Biochemist: The target is an ECF subfamily RNA polymerase sigma-70 factor from Oceanospirillaceae.

Target sequence: MDYSIQALASNRLHAEYFSESDLELITRVRSGNSAAFEPIMRRYNQRLFRLSRSLCKNDSDAMDILQDSYVVAYEKLAQFSGPDGFVGWLSRIVRNEALMRIRRNKLVDICSIQDHEPLSLNKEGPSEILAQGQLTTIIEQAIDQLPDGYASVFVMRGVQQLTTQETAISLDLEIDVVKKRYSRAKKKLRQQLELHIQAAGLDVFEFAGEHCDAVVSNVLARINQR

Starting minibinder: SLRRLLRDILFRNFPALKENREEYAAQIAGNPKLFVLFEELRREFIAAVARVMERAGGRELDEEDYYALQDEVNRFGMSLMFLLNIYS

Predicted structure:
Amino acid sequence: MDYSIQALASNRLHAEYFSESDLELITRVRSGNSAAFEPIMRRYNQRLFRLSRSLCKNDSDAMDILQDSYVVAYEKLAQFSGPDGFVGWLSRIVRNEALMRIRRNKLVDICSIQDHEPLSLNKEGPSEILAQGQLTTIIEQAIDQLPDGYASVFVMRGVQQLTTQETAISLDLEIDVVKKRYSRAKKKLRQQLELHIQAAGLDVFEFAGEHCDAVVSNVLARINQR
Amino acid sequence: SLRRLLRDILFRNFPALKENREEYAAQIAGNPKLFVLFEELRREFIAAVARVMERAGGRELDEEDYYALQDEVNRFGMSLMFLLNIYS
């Protein structure tokens, strides 16, 4: 029996990993503890998956891009020193891997001799979302439906909390382009979210008089206690 | 405690929520659409956490449980930042 695996699976040790800063985890990985890379990936999976999905057409490609990006990040972890912070560094790796994959696929398509039947996507309403009733899923799908170049700006600015400058550097865009795309993405997303809410039957305007800011403040205070 | 763990994960991964928590609480309270959406998001999050805790069945949380909780906190935090950003 491998007792080192059991010691690493201790609930106390796992709780301490979740409390550690990025720098603490990176230091452990740089010191030869490759197991410390798993908490890094667990911390960033949701945000980086959303970014990779914004750069490609389907979930399977987004998973592959994210996996390849983590391997690259692990191999290059010693090079991270950045003033932009760790999430910005990871996001640039994800973007670069996505772009390389797109370029490689275009070369393969040019070399293809045989036509293959493309699958058509049917227009769909929000029927599966209505059946599940999950706002989180509606939000994720709205981001994924943004036009190319807008989704990645919104994910970096609004989801990953990168600054306008960090986003511009990471996407190789002018600052004014980032600001414009972010503003337009917010308007589009609000419109799409409100359409999905109407389709789900949520009644937003009748709620204001029965539920007050004290309820909201209480919930935030409960999760905000130190 | 579980509440403290979830909060610590949320604020580490979404520091704007910690830094601006009073401003954001006021925005939620002052916008009826945002308030209803936040309440629905909160309900979904509590249900997701409850499912992890039911799976644990009273035992000490293991590695899989901690990662599942972090995943749910990250989905909640992303969705909350989304709502706060698009209604700002």
């Amino acid at each position: 029996m491998d007792y080192s695996i059991q010691a690493l699976a201790s609930n106390r040790l796992h709780a301490e990993y979740f409390s550690e800063s990025d720098l603490e985890l990176i230091t452990r990985v740089r010191s030869g503890n490759s197991a410390a890379f798993e908490p890094i990936m667990r911390r960033y999976n949701q945000r980086l998956f959303r970014l990779s999905r914004s750069l490609c057409k389907n979930d399977s490609d987004a998973m592959d891009i994210l996996q390849d990006s983590y391997v690259v990040a692990y191999e290059k972890l010693a090079q991270f020193s950045g003033p932009d912070g760790f999430v910005g560094w990871l996001s640039r790796i994800v973007r670069n891997e996505a772009l390389m994959r797109i370029r490689r696929n275009k070369l393969v398509d040019i070399c293809s001799i045989q036509d293959h039947e493309p699958l058509s996507l049917n227009k769909e309403g929000p029927s599966e979302i209505l059946a599940q009733g999950q706002l989180t899923t509606i939000i994720e799908q709205a981001i994924d439906q943004l036009p190319d170049g807008y989704a990645s700006v919104f994910v970096m600015r609004g989801v990953q909390q990168l600054t306008t400058q960090e986003t511009a550097i990471s996407l190789d865009l002018e600052i004014d382009v980032v600001k414009k795309r972010y503003s337009r993405a917010k308007k589009k997303l609000r419109q799409q979210l409100e359409l999905h809410i109407q389709a789900a039957g949520l009644d937003v305007f009748e709620f204001a008089g029965e539920h007050c800011d004290a309820v909201v403040s209480n919930v935030l205070a409960r999760i905000n206690q130190r | 405690s579980l509440r403290r763990l979830l909060r610590d994960i949320l604020f580490r991964n979404f520091p704007a929520l910690k830094e601006n928590r009073e401003e954001y609480a006021a925005q939620i309270a002052g916008n009826p659409k945002l308030f209803v959406l936040f309440e629905e998001l909160r309900r979904e999050f509590i249900a997701a956490v409850a499912r992890v805790m039911e799976r644990a069945g009273g035992r000490e949380l293991d590695e899989e449980d901690y990662y599942a909780l972090q995943d749910e906190v990250n989905r909640f935090g992303m969705s909350l930042m989304f709502l706060l950003n698009i209604y700002s």

Structural biologist: All structures and outcomes here are computed rather than measured, with each change judged from a predicted interface.

Biochemist: What do the binder replacements Phe11Gly, Met81Ser and Ile86Tyr do?

Structural biologist: Predicted affinity falls sharply, and no reliable pose emerges. In the parent sequence, Phe11 grazes target Ile223, Met81 meets Gln161, and Ile86 nestles among Phe154, Leu189 and Arg190. Tyrosine may crowd that site, while glycine could loosen helix 1.

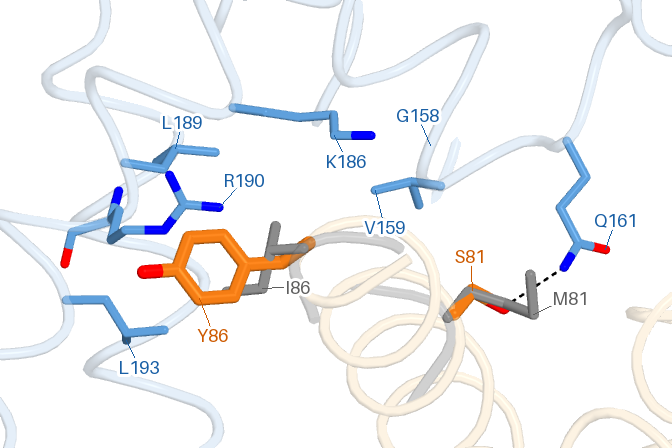
Ile86Tyr and Met81Ser with target Gln161, Leu189 and Arg190; old side chains are gray, new ones orange and target residues blue. Each close-up shows one of several predicted models, with close polar atoms joined by dashes; the discussion ignores those that don't recur across predictions.

Biochemist: What about Asn85Ser, in helix 4?

Structural biologist: It is predicted to strengthen binding and becomes the parent sequence. Serine keeps the hydrogen bond to target Gly158's backbone, loses the one to Tyr182, and adds packing against Phe154. A smaller polar group seems to fit better.

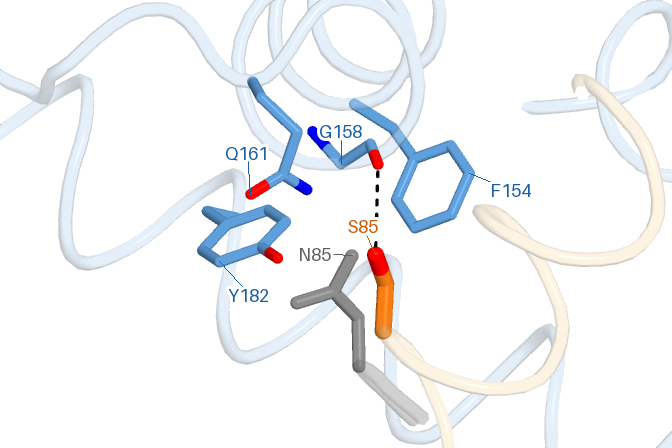
Asn85Ser with target Phe154, Gly158 and Tyr182.

Biochemist: And Leu5Ile, Asn13Thr and Glu44Val?

Structural biologist: The modelled interface deteriorates. Ile5 gains contact with target Leu8, but Thr13 loses Arg43. Valine also cannot reproduce Glu44's hydrogen bonds to the target backbone from Gln134 to Thr136, a plausible cost.

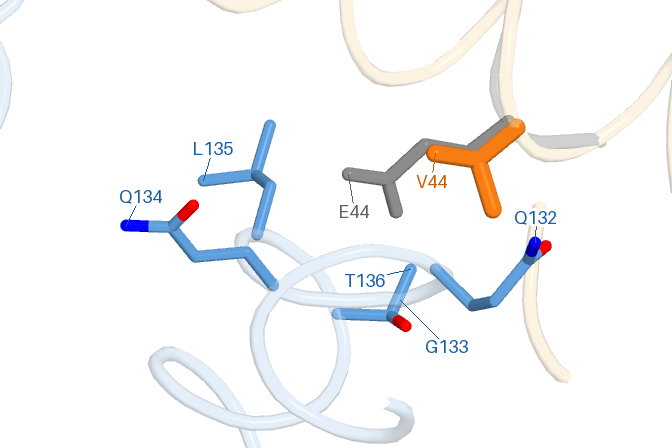
Glu44Val with target Gln134, Leu135 and Thr136.

Biochemist: How do Glu63Val, Ser79Thr and Phe82Tyr fare, all in helix 4?

Structural biologist: Predicted affinity rises, and all three carry forward. Val63 removes a negative charge near target Glu38 and adds contact with Ala15. Thr79 settles against Thr136, which serine only brushed. Tyr82 stays among Ile139, Ile143 and Phe154, trading Leu189 for Val159. Any of these could contribute.

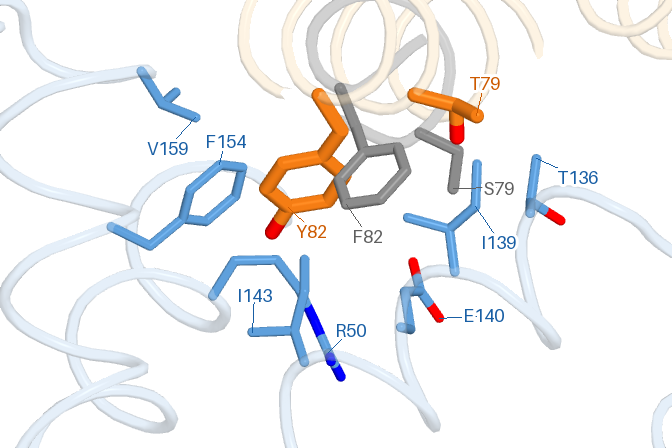
Phe82Tyr and Ser79Thr with target Thr136, Ile139, Ile143 and Phe154.

Biochemist: What happens with Phe11Gln, Ala29Arg and Leu37Gln?

Structural biologist: They are predicted to weaken binding greatly, leaving no dependable pose. Leu37, in helix 3, normally lies against target Leu135, Leu193 and Ile197, an oily patch ill suited to glutamine. Replacing Phe11, or Ala29 beside target Cys212, may also matter.

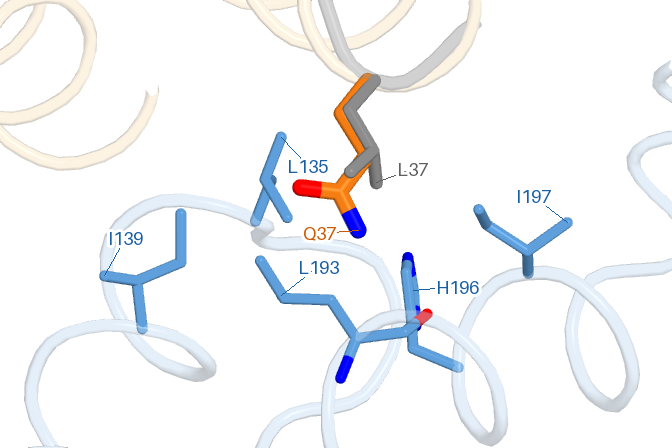
Leu37Gln, laid onto the parent's pose, with target Leu135, Leu193 and Ile197.

Biochemist: And Glu22Pro, in helix 2?

Structural biologist: Predicted affinity holds steady, so the parent sequence stays. Neither residue makes lasting contact with the target, which may explain the tolerance.

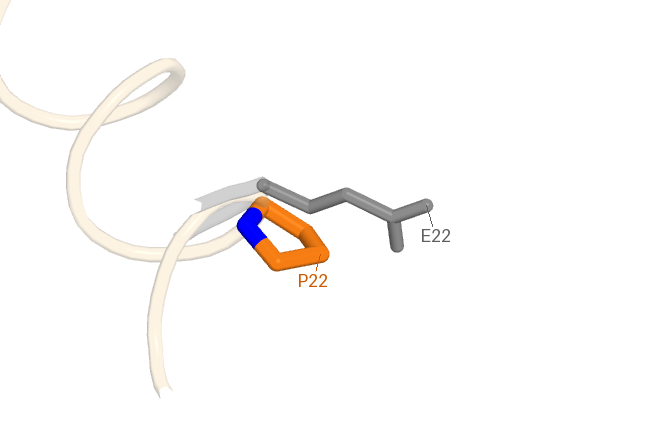
Glu22Pro, with no target residue close enough to draw.

Biochemist: What comes of Asn13Leu, Pro32Val and Leu37Met?

Structural biologist: The modelled interface deteriorates badly. Leu13 and Met37 keep their predecessors' partners, and Val32 adds target Glu206 to Val204. Nearby, binder Lys33 and Val36 lose packing, so helix 3 may shift, but the contacts hardly explain so large a drop.

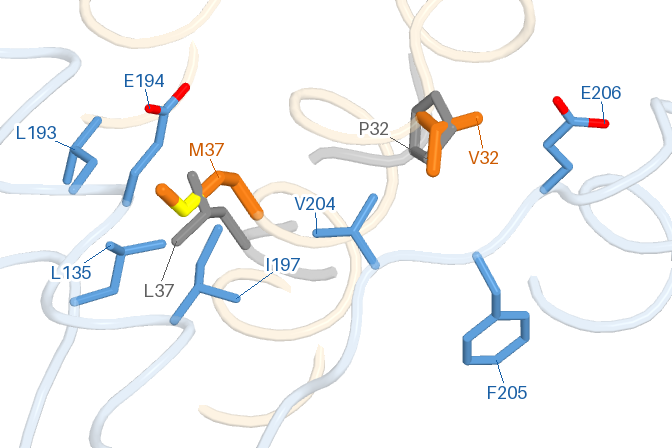
Leu37Met and Pro32Val with target Leu135, Leu193, Ile197 and Val204.

Biochemist: What about Glu39Lys, Arg42Lys and Ile86Glu in the binder?

Structural biologist: Predicted affinity drops steeply. The lysines lose touch with target Val215 and Val219. Glu86 forms a salt bridge with Arg190 but abandons Phe154, Leu189 and Leu193, and the charge pair probably cannot repay that lost hydrophobic packing.

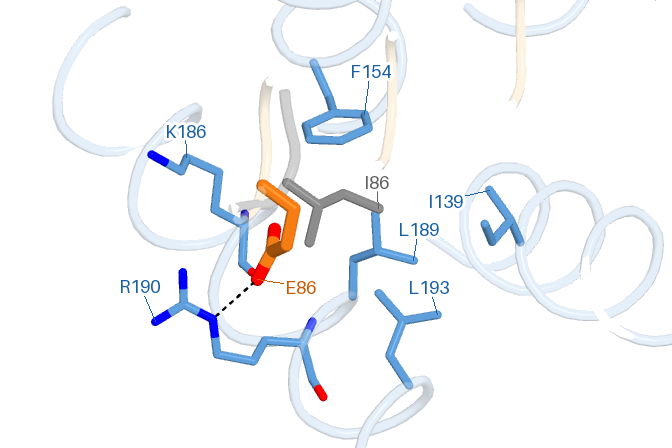
Ile86Glu with target Phe154, Leu189, Arg190 and Leu193.

Biochemist: And Arg75Thr alone, in helix 4?

Structural biologist: Predicted binding is essentially unchanged, and the replacement is set aside. Arginine hydrogen-bonds to target Thr136, whereas threonine rests against it and bonds to Gln46, apparently an even exchange.

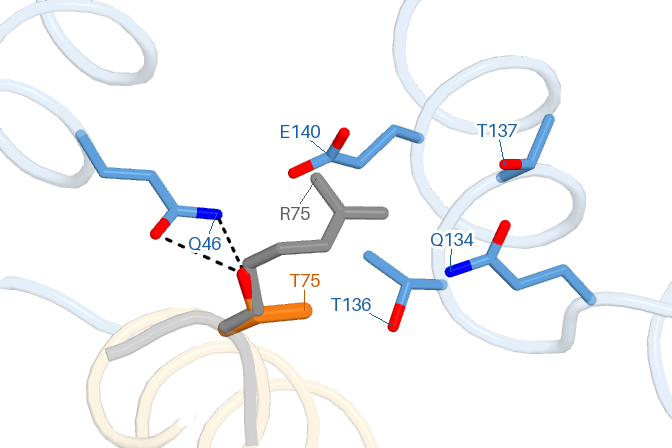
Arg75Thr with target Gln46 and Thr136.

Biochemist: What does Tyr87Phe do, at that helix's end?

Structural biologist: The modelled interface is comparable, so the parent sequence stands. The ring stays on target Arg190 and also reaches Leu193, suggesting that the hydroxyl is dispensable.

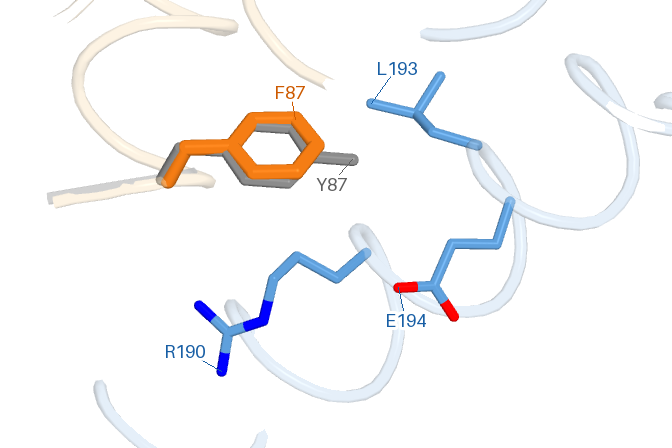
Tyr87Phe with target Arg190 and Leu193.

Biochemist: Suppose Phe35Ala joins Arg75Thr and Tyr87Phe?

Structural biologist: This mutant is predicted to strengthen binding and becomes the parent sequence. Ala35, in helix 3, gives up target Phe207 and Val215. Thr75 and Phe87 behave as they do singly, while binder Thr79 and Tyr82 gain hydrogen bonds to Thr136 and Glu140. Helix 4 may seat better, through Ala35 or through the combination.

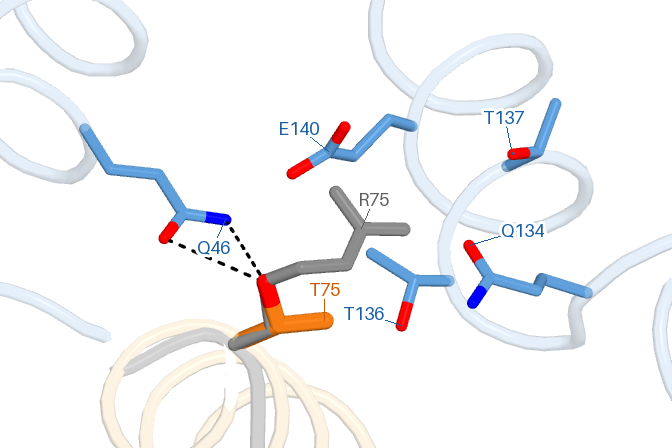
Arg75Thr with target Gln46, Thr136 and Glu140.

Biochemist: How about Arg21His, Val36Leu and Phe38Asn?

Structural biologist: Predicted affinity stays level, and none is kept. His21 loses a glancing contact with target Asn224, Leu36 leaves Leu202 and Val204, and position 38 has no steady partner either way. These contacts appear expendable.

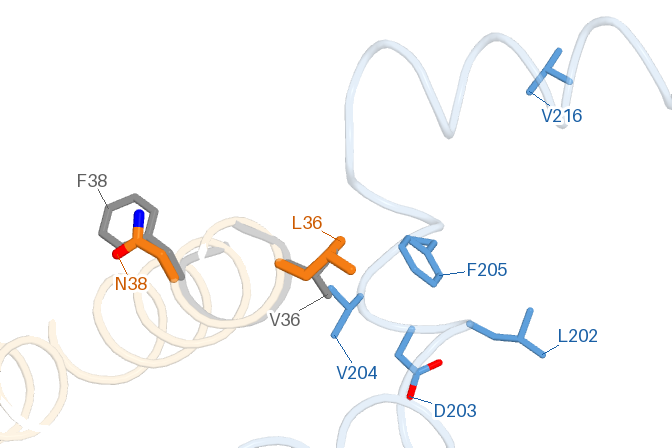
Val36Leu and Phe38Asn with target Leu202, Val204 and Val216.

Biochemist: And Arg12Lys, Leu41Phe and Ile86Glu?

Structural biologist: The modelled interface deteriorates severely, with no trustworthy pose. In the parent sequence, Arg12 hydrogen-bonds to target Phe18's backbone and Leu41 skims Leu135. Either replacement could hurt, but a charge at the largely hydrophobic site of Ile86 is again suspect.

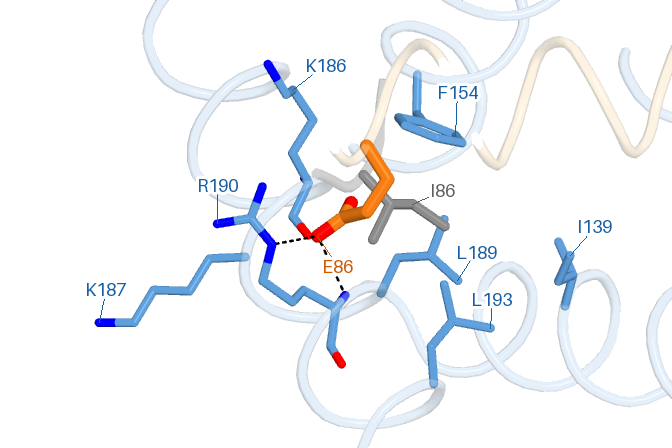
Ile86Glu with target Phe154, Leu189, Arg190 and Leu193.

Biochemist: What follows from Tyr66Phe, Tyr67Met and Phe87Met, in helix 4?

Structural biologist: They are predicted to weaken binding. Phe66 keeps target Phe18 and adds Ala15, Met67 keeps Phe18 and Arg42, and Met87 keeps Arg190 and Leu193. However, binder Ile9 and Gln70 slip off Phe18. Flexible methionines may support this surface less well than flat rings.

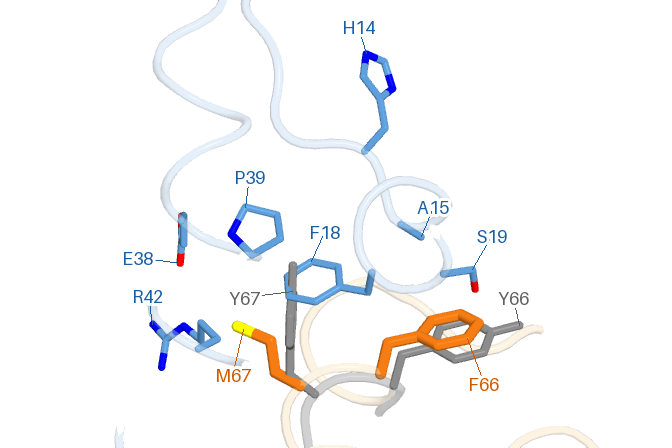
Tyr67Met and Tyr66Phe with target Ala15, Phe18 and Arg42.

Biochemist: What about Arg7Val, Arg21His and Thr79Ser?

Structural biologist: Predicted affinity barely moves, leaving the parent sequence in place. Val7 loses target Ile223 and a hydrogen bond to Gln225's backbone, His21 merely brushes Leu220, and Ser79 loses its bond to Thr136. None of those interactions seems essential.

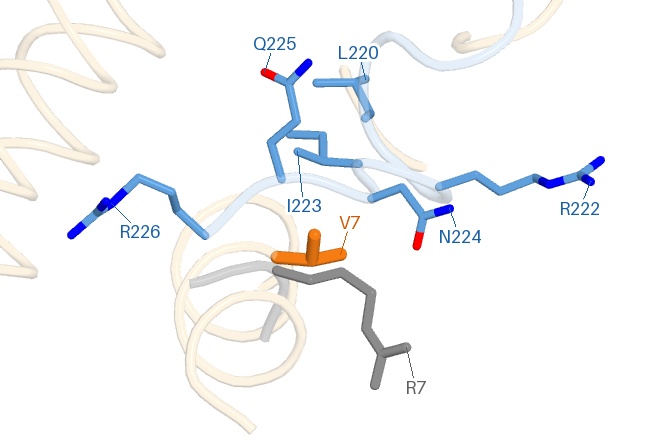
Arg7Val with target Leu220, Ile223 and Gln225.

Biochemist: And Lys18Arg, Ala29Arg and Gln70Glu?

Structural biologist: The modelled interface is much the same, so none carries forward. Positions 18 and 29, in helix 2, have no steady target contact before or after. Glu70 lies against target Phe18 and Arg43 as glutamine does, without forming a salt bridge.

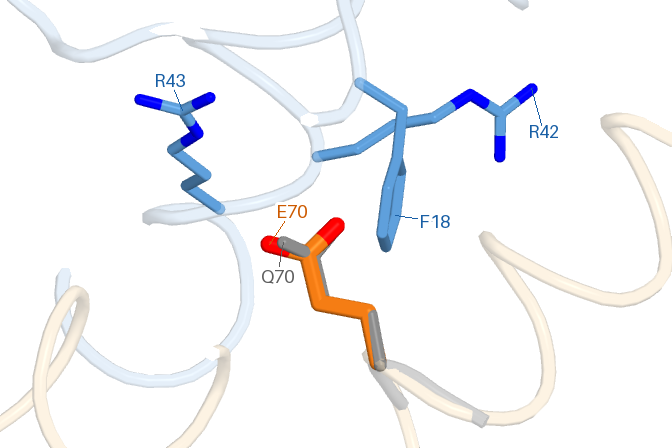
Gln70Glu with target Phe18, Arg42 and Arg43.

Biochemist: What do Phe14Trp, Gln70Asp and Ile86Asp do?

Structural biologist: Predicted affinity falls dramatically. Trp14, in a loop, adds target Val159 to Arg47, while the shorter Asp70 loses Arg43. Asp86 pairs with Arg190 but leaves Phe154 and Leu193. Every mutant replacing Ile86 fares badly, which implicates that position, although none isolates it.

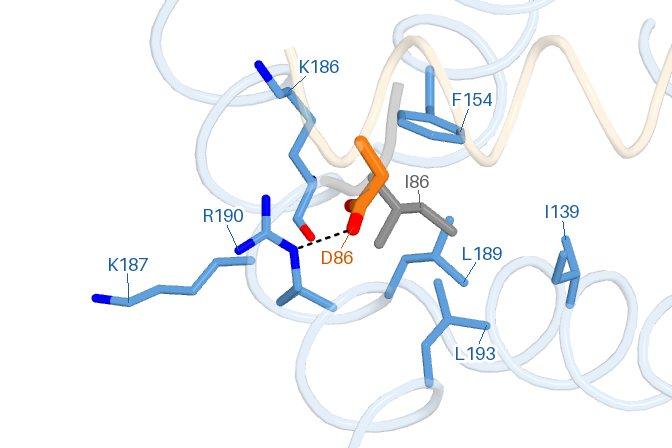
Ile86Asp with target Phe154, Leu189, Arg190 and Leu193.

Biochemist: Which design is best overall?

Structural biologist: The one carrying Phe35Ala, Glu63Val, Arg75Thr, Ser79Thr, Phe82Tyr, Asn85Ser and Tyr87Phe. Its modelled interface is confident and far better than the starting one.

Final sequence: SLRRLLRDILFRNFPALKENREEYAAQIAGNPKLAVLFEELRREFIAAVARVMERAGGRELDVEDYYALQDEVNTFGMTLMYLLSIFS

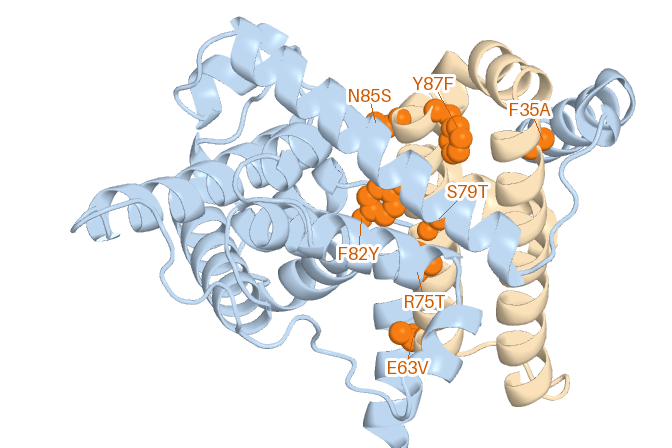
The final complex, with the target pale blue, the binder pale orange and changed side chains as orange spheres.

Biochemist: What does this target want from a binder?

Structural biologist: The predictions favor an interface built on helix 4. They suit an aromatic at binder position 82 against target Ile139, Ile143 and Phe154, a small serine at 85 beside Gly158, and isoleucine at 86 against Phe154, Leu189 and Leu193. Further along, the best design places rings at 66 and 67 over target Phe18, and an uncharged residue at 63.

In helix 3, they favor Leu37 on the target's Leu135, Leu193 and Ile197 patch, with Glu44 bonding to the nearby backbone. Phe11 and Asn13 in helix 1 also look worth keeping, whereas binder positions 18, 21, 22 and 29 appear tolerant.

They argue against charge or extra bulk at 86, even for a salt bridge, and against replacing Leu37. Most of these preferences come from combined replacements, and only Asn85Ser improves predicted binding on its own.